# Substitutions in a minibinder for an Lrp/AsnC family regulator

The target is a bacterial Lrp/AsnC family transcriptional regulator.

Target sequence: MTLTDLDTTDYAILHTLQQEGSIANAELARRLSLSPPAVHARVKRLEEQGFIRGYVALLDRERLGFDMLCFIQISLQLHQLEQVMHFRTVVQQIPEVLECHHVTGEYDYLLKVTVRNRQELERLVMEKLTPIPGVARIHTSLVFSEIKASTALPLSQR

Starting binder: MKLEYLNDRFVLLSIDLEPTKDGFAANVEYGELDKNGDIIDIRELSGDAKSYDEAYQKAKKEADKL

Predicted structure:
Amino acid sequence: MTLTDLDTTDYAILHTLQQEGSIANAELARRLSLSPPAVHARVKRLEEQGFIRGYVALLDRERLGFDMLCFIQISLQLHQLEQVMHFRTVVQQIPEVLECHHVTGEYDYLLKVTVRNRQELERLVMEKLTPIPGVARIHTSLVFSEIKASTALPLSQR
Amino acid sequence: MKLEYLNDRFVLLSIDLEPTKDGFAANVEYGELDKNGDIIDIRELSGDAKSYDEAYQKAKKEADKL
Repeated sequence: MTLTDLDTTDYAILHTLQQEGSIANAELARRLSLSPPAVHARVKRLEEQGFIRGYVALLDRERLGFDMLCFIQISLQLHQLEQVMHFRTVVQQIPEVLECHHVTGEYDYLLKVTVRNRQELERLVMEKLTPIPGVARIHTSLVFSEIKASTALPLSQR
Repeated sequence: MKLEYLNDRFVLLSIDLEPTKDGFAANVEYGELDKNGDIIDIRELSGDAKSYDEAYQKAKKEADKL
């Protein structure tokens, strides 16, 4: 892994944008004591180079009726690459699955899932996950409370 | 936050399903809520189930005995 070519101004831009993604370029320029064209050029470069992946609104899940948040741990007993790739492809197509991580430990995959109610969770587990070839075990844990959910990286140039 | 209750005292925490020849080997964890909404008594029920919902319903029956 190579070191990044980011300077102090780039880190300040990234720090601000991950907190206030809708900030106007003029205001960002004012805070950083840069001209608006200079900020625009830097932000564009950060986007083109992939340091900024995009901008999204953060939604209130419960206000929108997604009352259940779950972590689902899945183990596979498959040894064949084709079946593992099939699992990954299927999971990527399931809209209720917000995240899927290949992890170490007793289970192979950790999924973050949201649904409206228990009936939808039943359908997801029984109709979309268990039928995937090679699924050996599914452990569904219901989230009781969300203590912290942050997208902000603890940026430091030191 | 909307909890999944088994009855007036117990909430569902997790359901583990391992496919078997005729269904699933299931383990259900559930807990009792105290007056402050904290979980104070975690219990488990293991057994066969045909589905997620059957595992849930069996745990509900067990919780109702307590």

All structures and binding effects here are computed predictions, with no experiment behind them.

## Y5K and K61E

What comes of Y5K in a binder loop and K61E in its helix? Predicted affinity holds about level, and the starting design remains the incumbent. Neither position engages the target consistently, before or after, which may be why the altered charges matter so little.

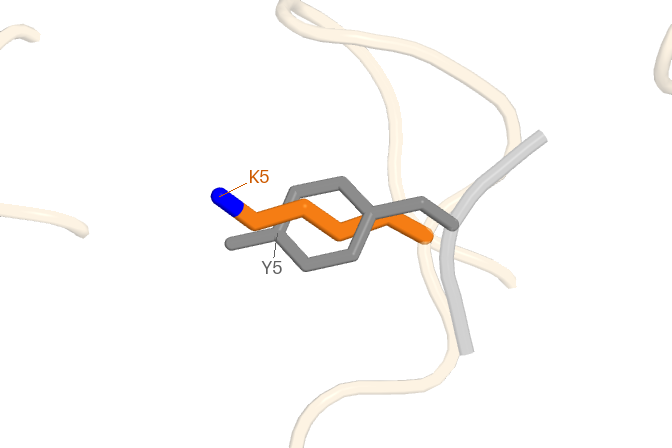
Binder Y5K, with no target residue near enough to draw; close-ups show old side chains in gray, new ones in orange and target residues in blue. Only one of the repeated predictions is pictured each time, with dashes for its possible hydrogen bonds; the text follows the consensus of the predictions, so the two can differ.

## L3V

What does L3V do in the binder's opening loop? The predicted effect is neutral, so leucine stays. Both side chains rest against the target's F144, suggesting that the smaller valine still offers this ring enough hydrophobic surface.

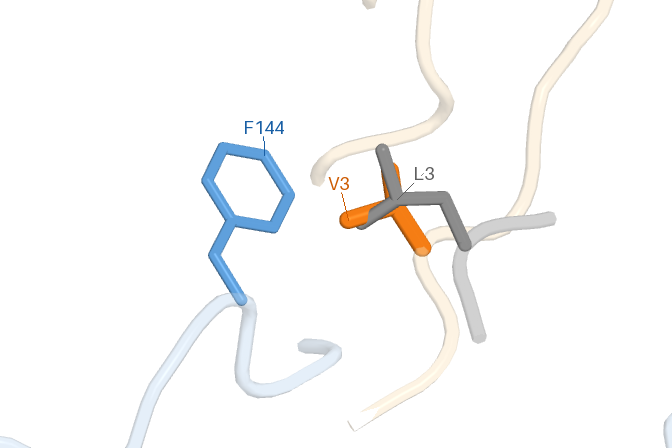
Binder L3V beside target F144.

## L13T and S14E

How does the binder's first strand take L13T with S14E? Predicted affinity falls sharply, and the mutant is dropped. In the incumbent, L13 hydrogen bonds backbone to backbone with target L142, while S14 touches target H139 and S141. The mutant cannot be placed reliably on the target. Added polarity and charge may upset the pairing of the two strands, though either substitution could be responsible.

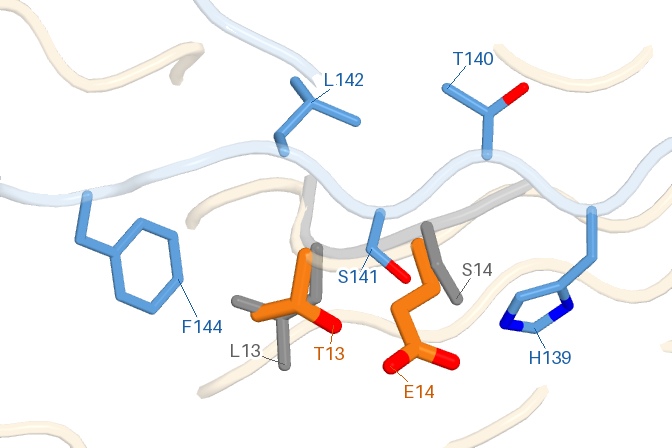
Binder L13T and S14E with target H139, T140, S141, L142 and F144.

## L3W and D53Y

What if L3W and D53Y put aromatic rings in the loop and helix? The predicted effect is negative, and the incumbent stands. Binder W3 still meets target F144. Binder Y53 keeps a backbone hydrogen bond to target E122 but loses aspartate's salt bridge to target R118. That lost charge pair is a plausible cause, although the bulky tryptophan may contribute.

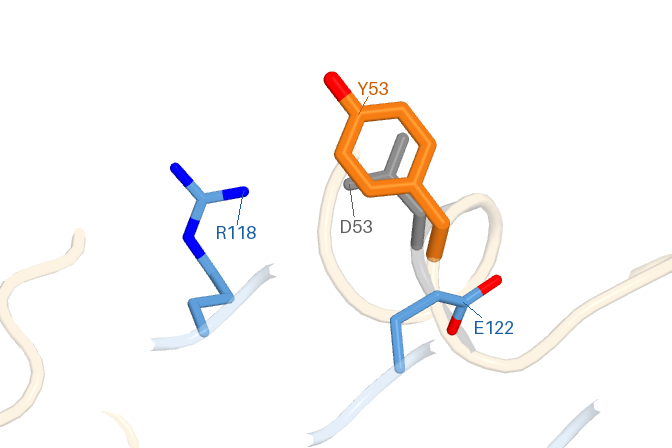
Binder D53Y near target R118 and E122.

## K2N and L17E

How do K2N in the opening loop and L17E in the first strand fare? Their predicted effect is strongly negative, so neither is kept. Binder K2 originally forms a salt bridge with target D67, and binder L17 pairs its backbone with target I138. With no dependable model of the mutant complex, the cost of removing one charge cannot be separated from that of adding another.

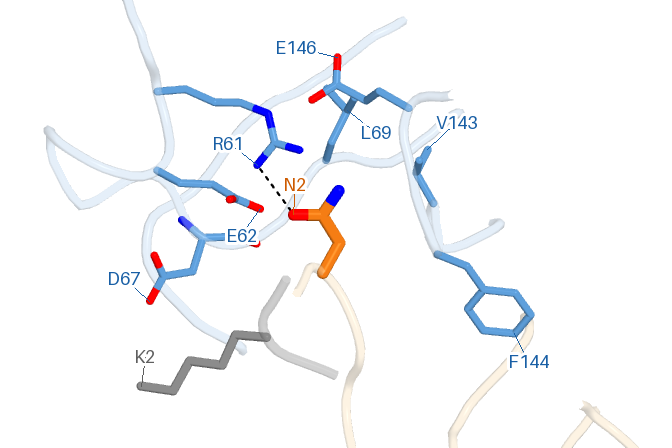
Binder K2N with target residues including E62, D67 and F144.

## I39V

Does trimming a binder loop residue with I39V matter? Predicted affinity hardly moves, and isoleucine is retained. Valine reaches target F144 just as isoleucine does, so the extra carbon appears dispensable. Elsewhere, binder E18 replaces D16 in lying against target R137.

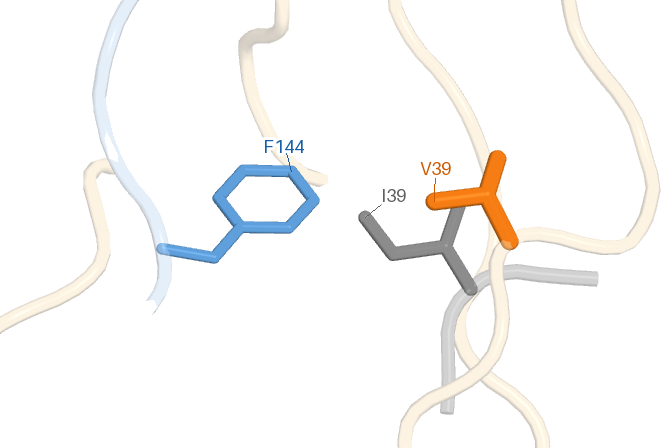
Binder I39V next to target F144.

## Y52W

What happens when Y52W enlarges a ring on the binder's helix? Predicted affinity rises, and this mutant becomes the incumbent. Tyrosine sits against target L121, E122, M126 and T140. Tryptophan meets target R118, L121, V125 and M126, preserving the backbone hydrogen bond to E122. Its broader ring probably covers the hydrophobic face of this target helix more fully.

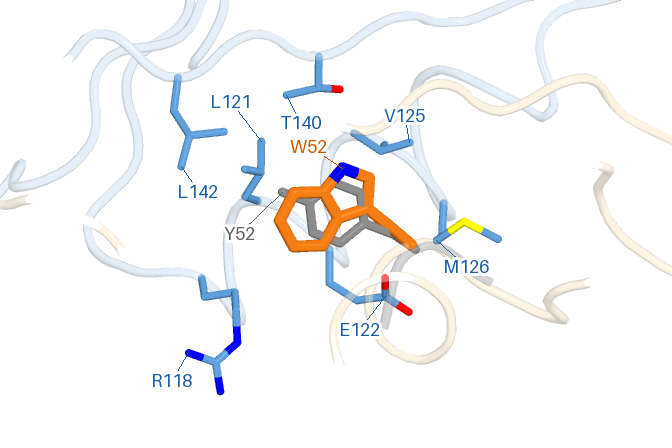
Binder Y52W among target residues including R118, L121, V125 and M126.

## D53Q

And D53Q, one step along the helix? Predicted affinity falls steeply, so aspartate stays. Glutamine keeps both the contact and the backbone hydrogen bond with target E122, but being neutral, it cannot form the salt bridge to target R118. Binder M1 also loses touch with target S145. This single substitution suggests that the negative charge at position 53 matters, consistent with the earlier D53Y mutant.

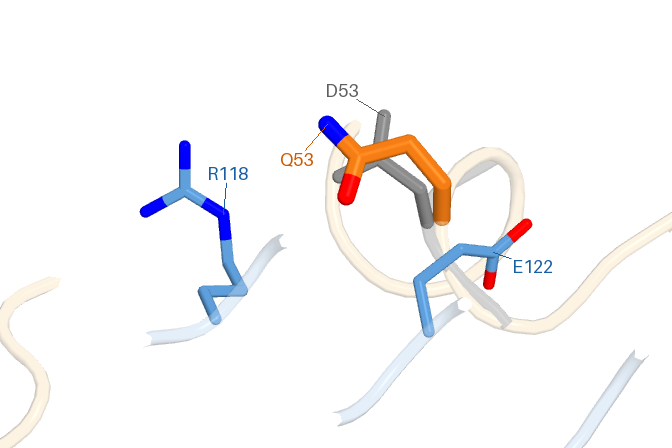
Binder D53Q with target R118 and E122.

## L12N

What follows from L12N, a polar substitution in the first strand? The predicted effect is large and negative, and the incumbent is unchanged. Both side chains touch target L142, so the contacts alone do not explain it. One likely reason is that asparagine's amide gives up water to sit beside a leucine side chain that offers no hydrogen bonds in return.

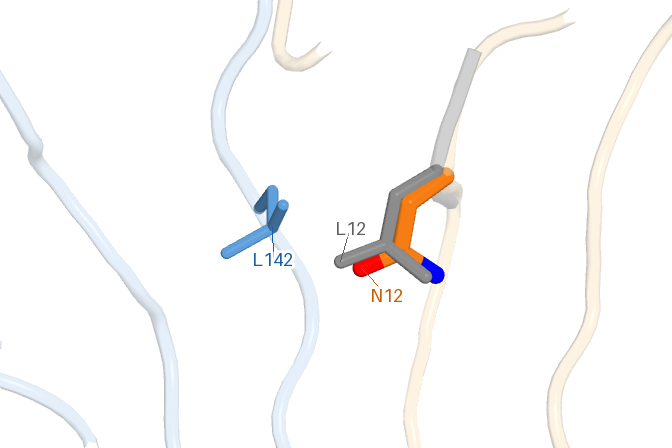
Binder L12N beside target L142.

## E4I

How does the opening loop respond to E4I? Predicted affinity is essentially unchanged, and the substitution is not adopted. Isoleucine forfeits glutamate's salt bridge to target R118, but still touches R118 and L142 and adds target M68. Binder M1 and K2 also reach M68, and K2 gains a backbone hydrogen bond with target D67. These gains may offset the missing charge pair.

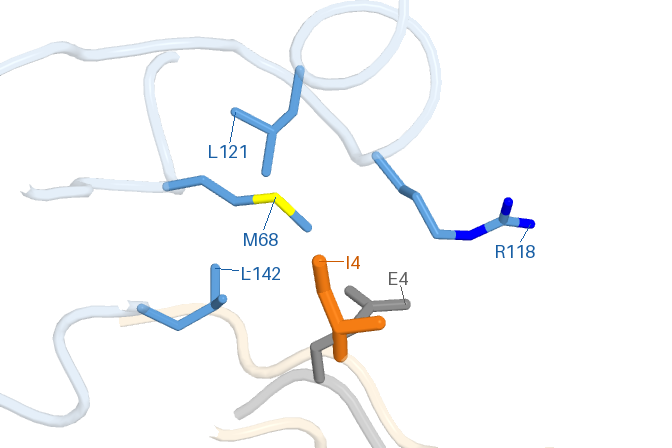
Binder E4I with target M68, R118, L121 and L142.

## S14Y and I15Q

What about S14Y and I15Q, midway along the first strand? A large fall in predicted affinity rules the pair out. The incumbent's S14 lies against target H139, and its I15 pairs backbones with target T140. The mutant has no convincing bound arrangement. Crowding from tyrosine or the loss of a hydrophobic side chain could each disturb the strand.

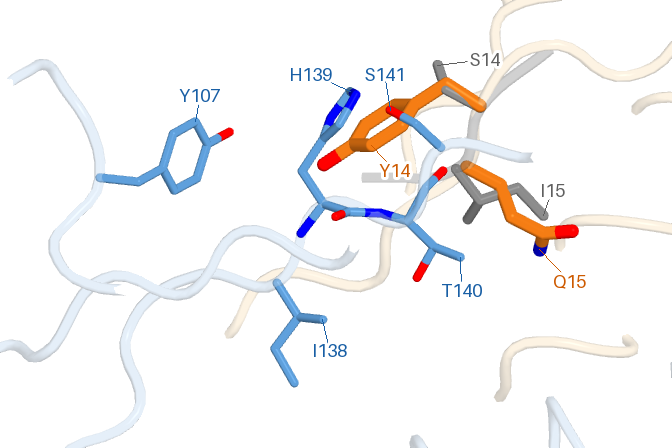
Binder S14Y and I15Q, overlaid on the incumbent's pose, with target Y107, I138, H139, T140 and S141.

## E4Y and I15Y

Where do two tyrosines, E4Y and I15Y, leave the design? Predicted affinity falls a long way, and both are discarded. Binder E4's salt bridge to target R118 and binder I15's backbone bond to target T140 cannot be traced in the mutant, whose placement is uncertain. Since position 4 tolerates isoleucine and both mutants at position 15 fare badly, suspicion leans toward I15Y, though nothing isolates it.

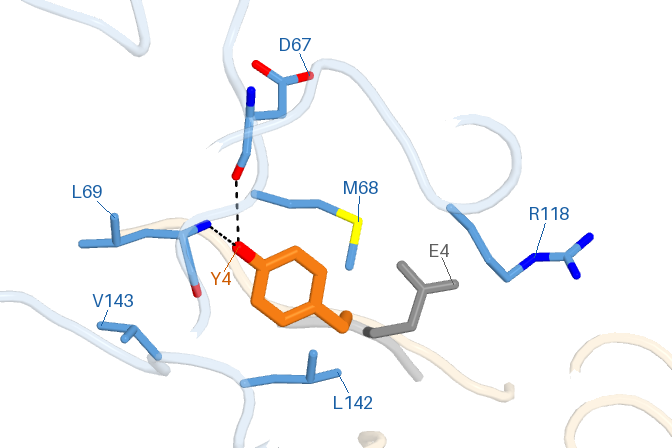
Binder E4Y with target residues including M68, R118 and L142.

## E18D and F24N

What results from E18D in the first strand and F24N in the second? The predicted effect is negative, leaving the incumbent in place. Binder E18 only grazes target A136 and R137, whereas D18 settles against R137. Binder N24 gives up phenylalanine's contacts with target M126 and T130. Lost hydrophobic contact could be the cost, but so could the shorter acid at position 18.

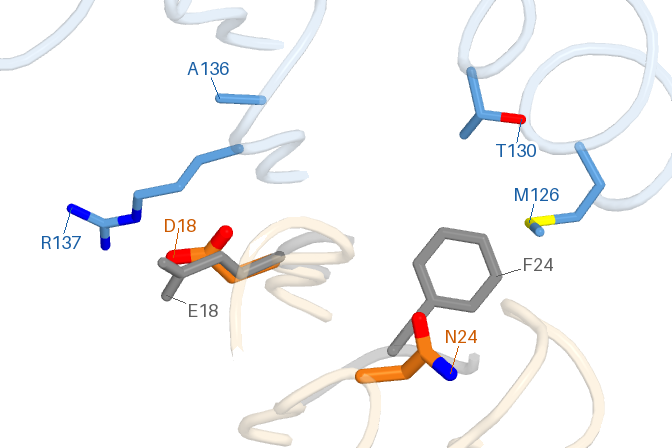
Binder E18D and F24N with target M126, T130, A136 and R137.

## D16E and F24D

How do the same two strands handle D16E and F24D? There is little change in predicted affinity, and neither is carried forward. Binder E16 preserves the hydrogen bonds to target Y107 and H139 but loses the salt bridge to R137. Binder D24, like N24, leaves target M126 and T130, so losing the phenylalanine seems insufficient by itself to explain the previous result.

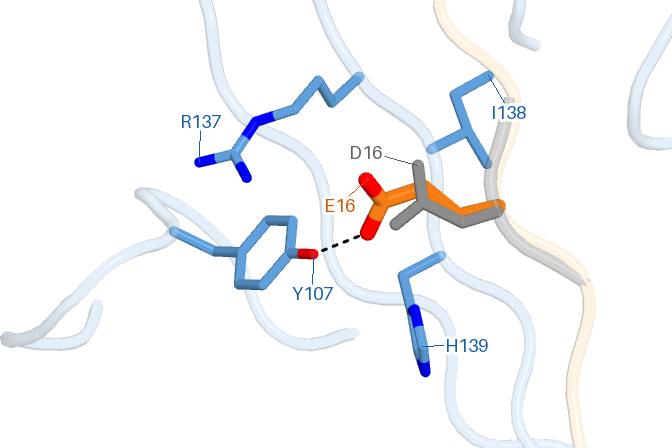
Binder D16E with target Y107, R137, I138 and H139.

## L3K and L17Y

What if two leucines give way to L3K and L17Y? Predicted affinity falls heavily, and the leucines stay. Binder K3 still touches target F144, while binder Y17 keeps its backbone bond to target I138 and reaches M126. However, binder W52 loses its backbone bond to target E122, and binder D53 sits close to that like charge. The tyrosine may displace the binder's helix, though L3K could share the blame.

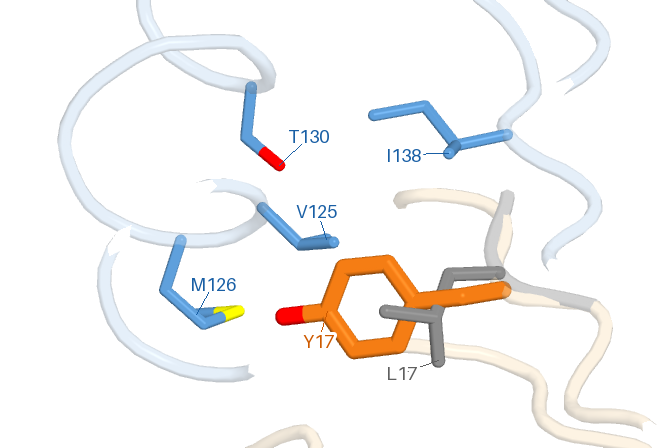
Binder L17Y with target V125, M126, T130 and I138.

## Y5K and W52Y

What does Y5K do alongside W52Y, which restores the original helix residue? The predicted effect is negative, so the incumbent keeps its place. Binder position 5 again makes no lasting contact. Binder Y52 regains target T140 but gives up R118 and V125. This mirrors the gain from Y52W alone and points to the smaller ring as the likely cause.

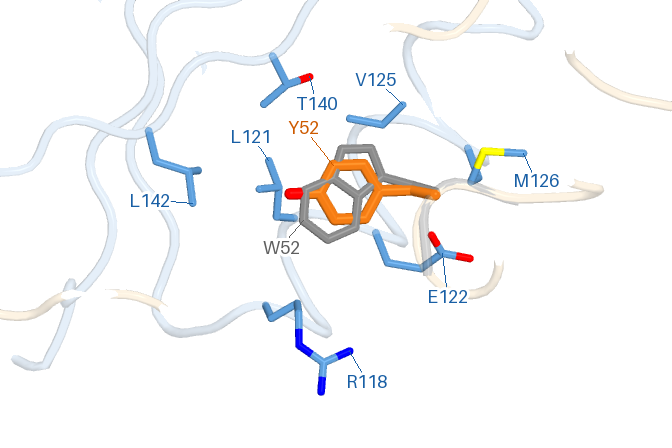
Binder W52Y among target residues including R118, V125, M126 and T140.

## E18R and P19K

How do E18R and P19K play out at the end of the first strand? The predicted effect is positive, and both join W52 in a new incumbent. Binder P19 simply rests against target A136. K19 pairs backbones with A136 and hydrogen bonds to the backbones of target T130 and V135. Unlike proline, lysine can donate hydrogen bonds from both its backbone and its side chain. Binder R18 touches target R137 despite their like charges, so K19 looks the likelier contributor, but neither is tested alone.

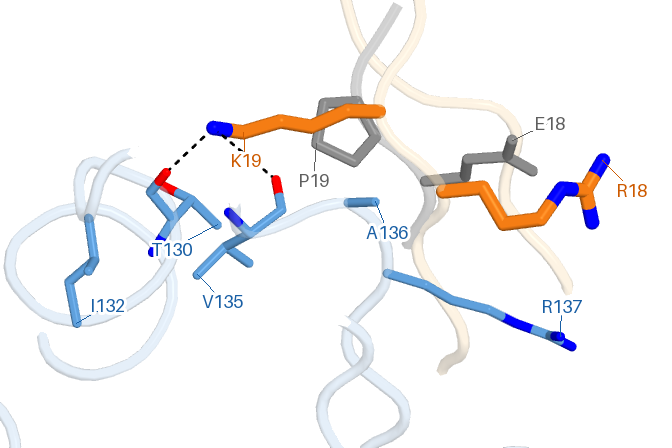
Binder E18R and P19K with target T130, I132, V135, A136 and R137.

## L17D

What does an acid do in the first strand, as L17D? Predicted affinity falls far below the incumbent's, and leucine is retained. The backbone bond to target I138 survives, but binder K19 loses its bond to target V135, binder S51 leaves target M126, and binder D53 faces the like charge of target E122. Aspartate is probably a poor match for the largely nonpolar surroundings of position 17.

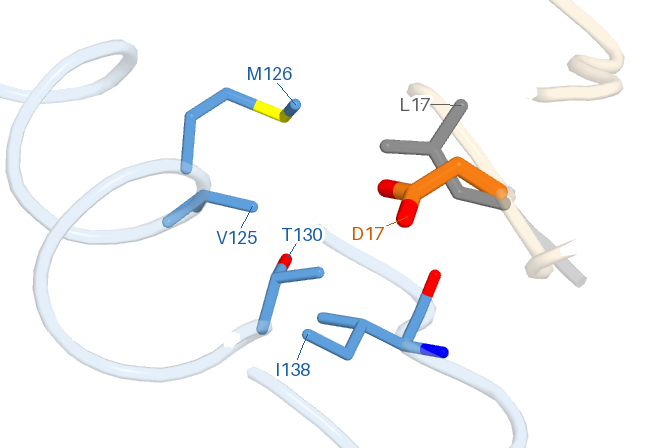
Binder L17D with target V125, M126, T130 and I138.

## The resulting design

The best design carries Y52W, E18R and P19K, and its predicted affinity is far above that of the start.

Final sequence: MKLEYLNDRFVLLSIDLRKTKDGFAANVEYGELDKNGDIIDIRELSGDAKSWDEAYQKAKKEADKL

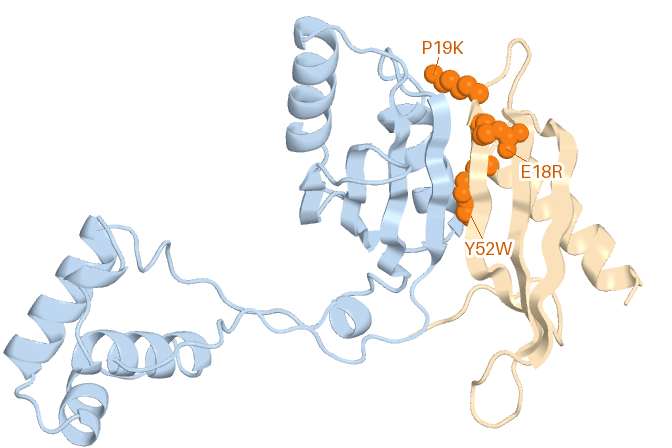
The final complex, with the target pale blue, the binder pale orange and the side chains from E18R, P19K and Y52W as orange spheres.

## What this target wants from a binder

The predictions favor a binder strand whose positions 13, 15, 17 and 19 pair backbones with target L142, T140, I138 and A136. Side chains along it matter too. Leucine is preferred over asparagine at 12 and aspartate at 17, and paired substitutions suggest keeping 13 and 15 aliphatic and 14 small. Either acid at 16 bonds to target Y107 and H139, while arginine at 18 and lysine at 19 are favored together.

On the binder's helix, the models prefer tryptophan at 52 against target L121, V125 and M126, and aspartate at 53 opposite target R118. The periphery is more forgiving: binder positions 3 and 39 accept valine, and 4 accepts isoleucine. The changes predicted to be best avoided are polar or bulky replacements for the strand's aliphatic residues, a smaller ring at 52 and loss of the negative charge at 53.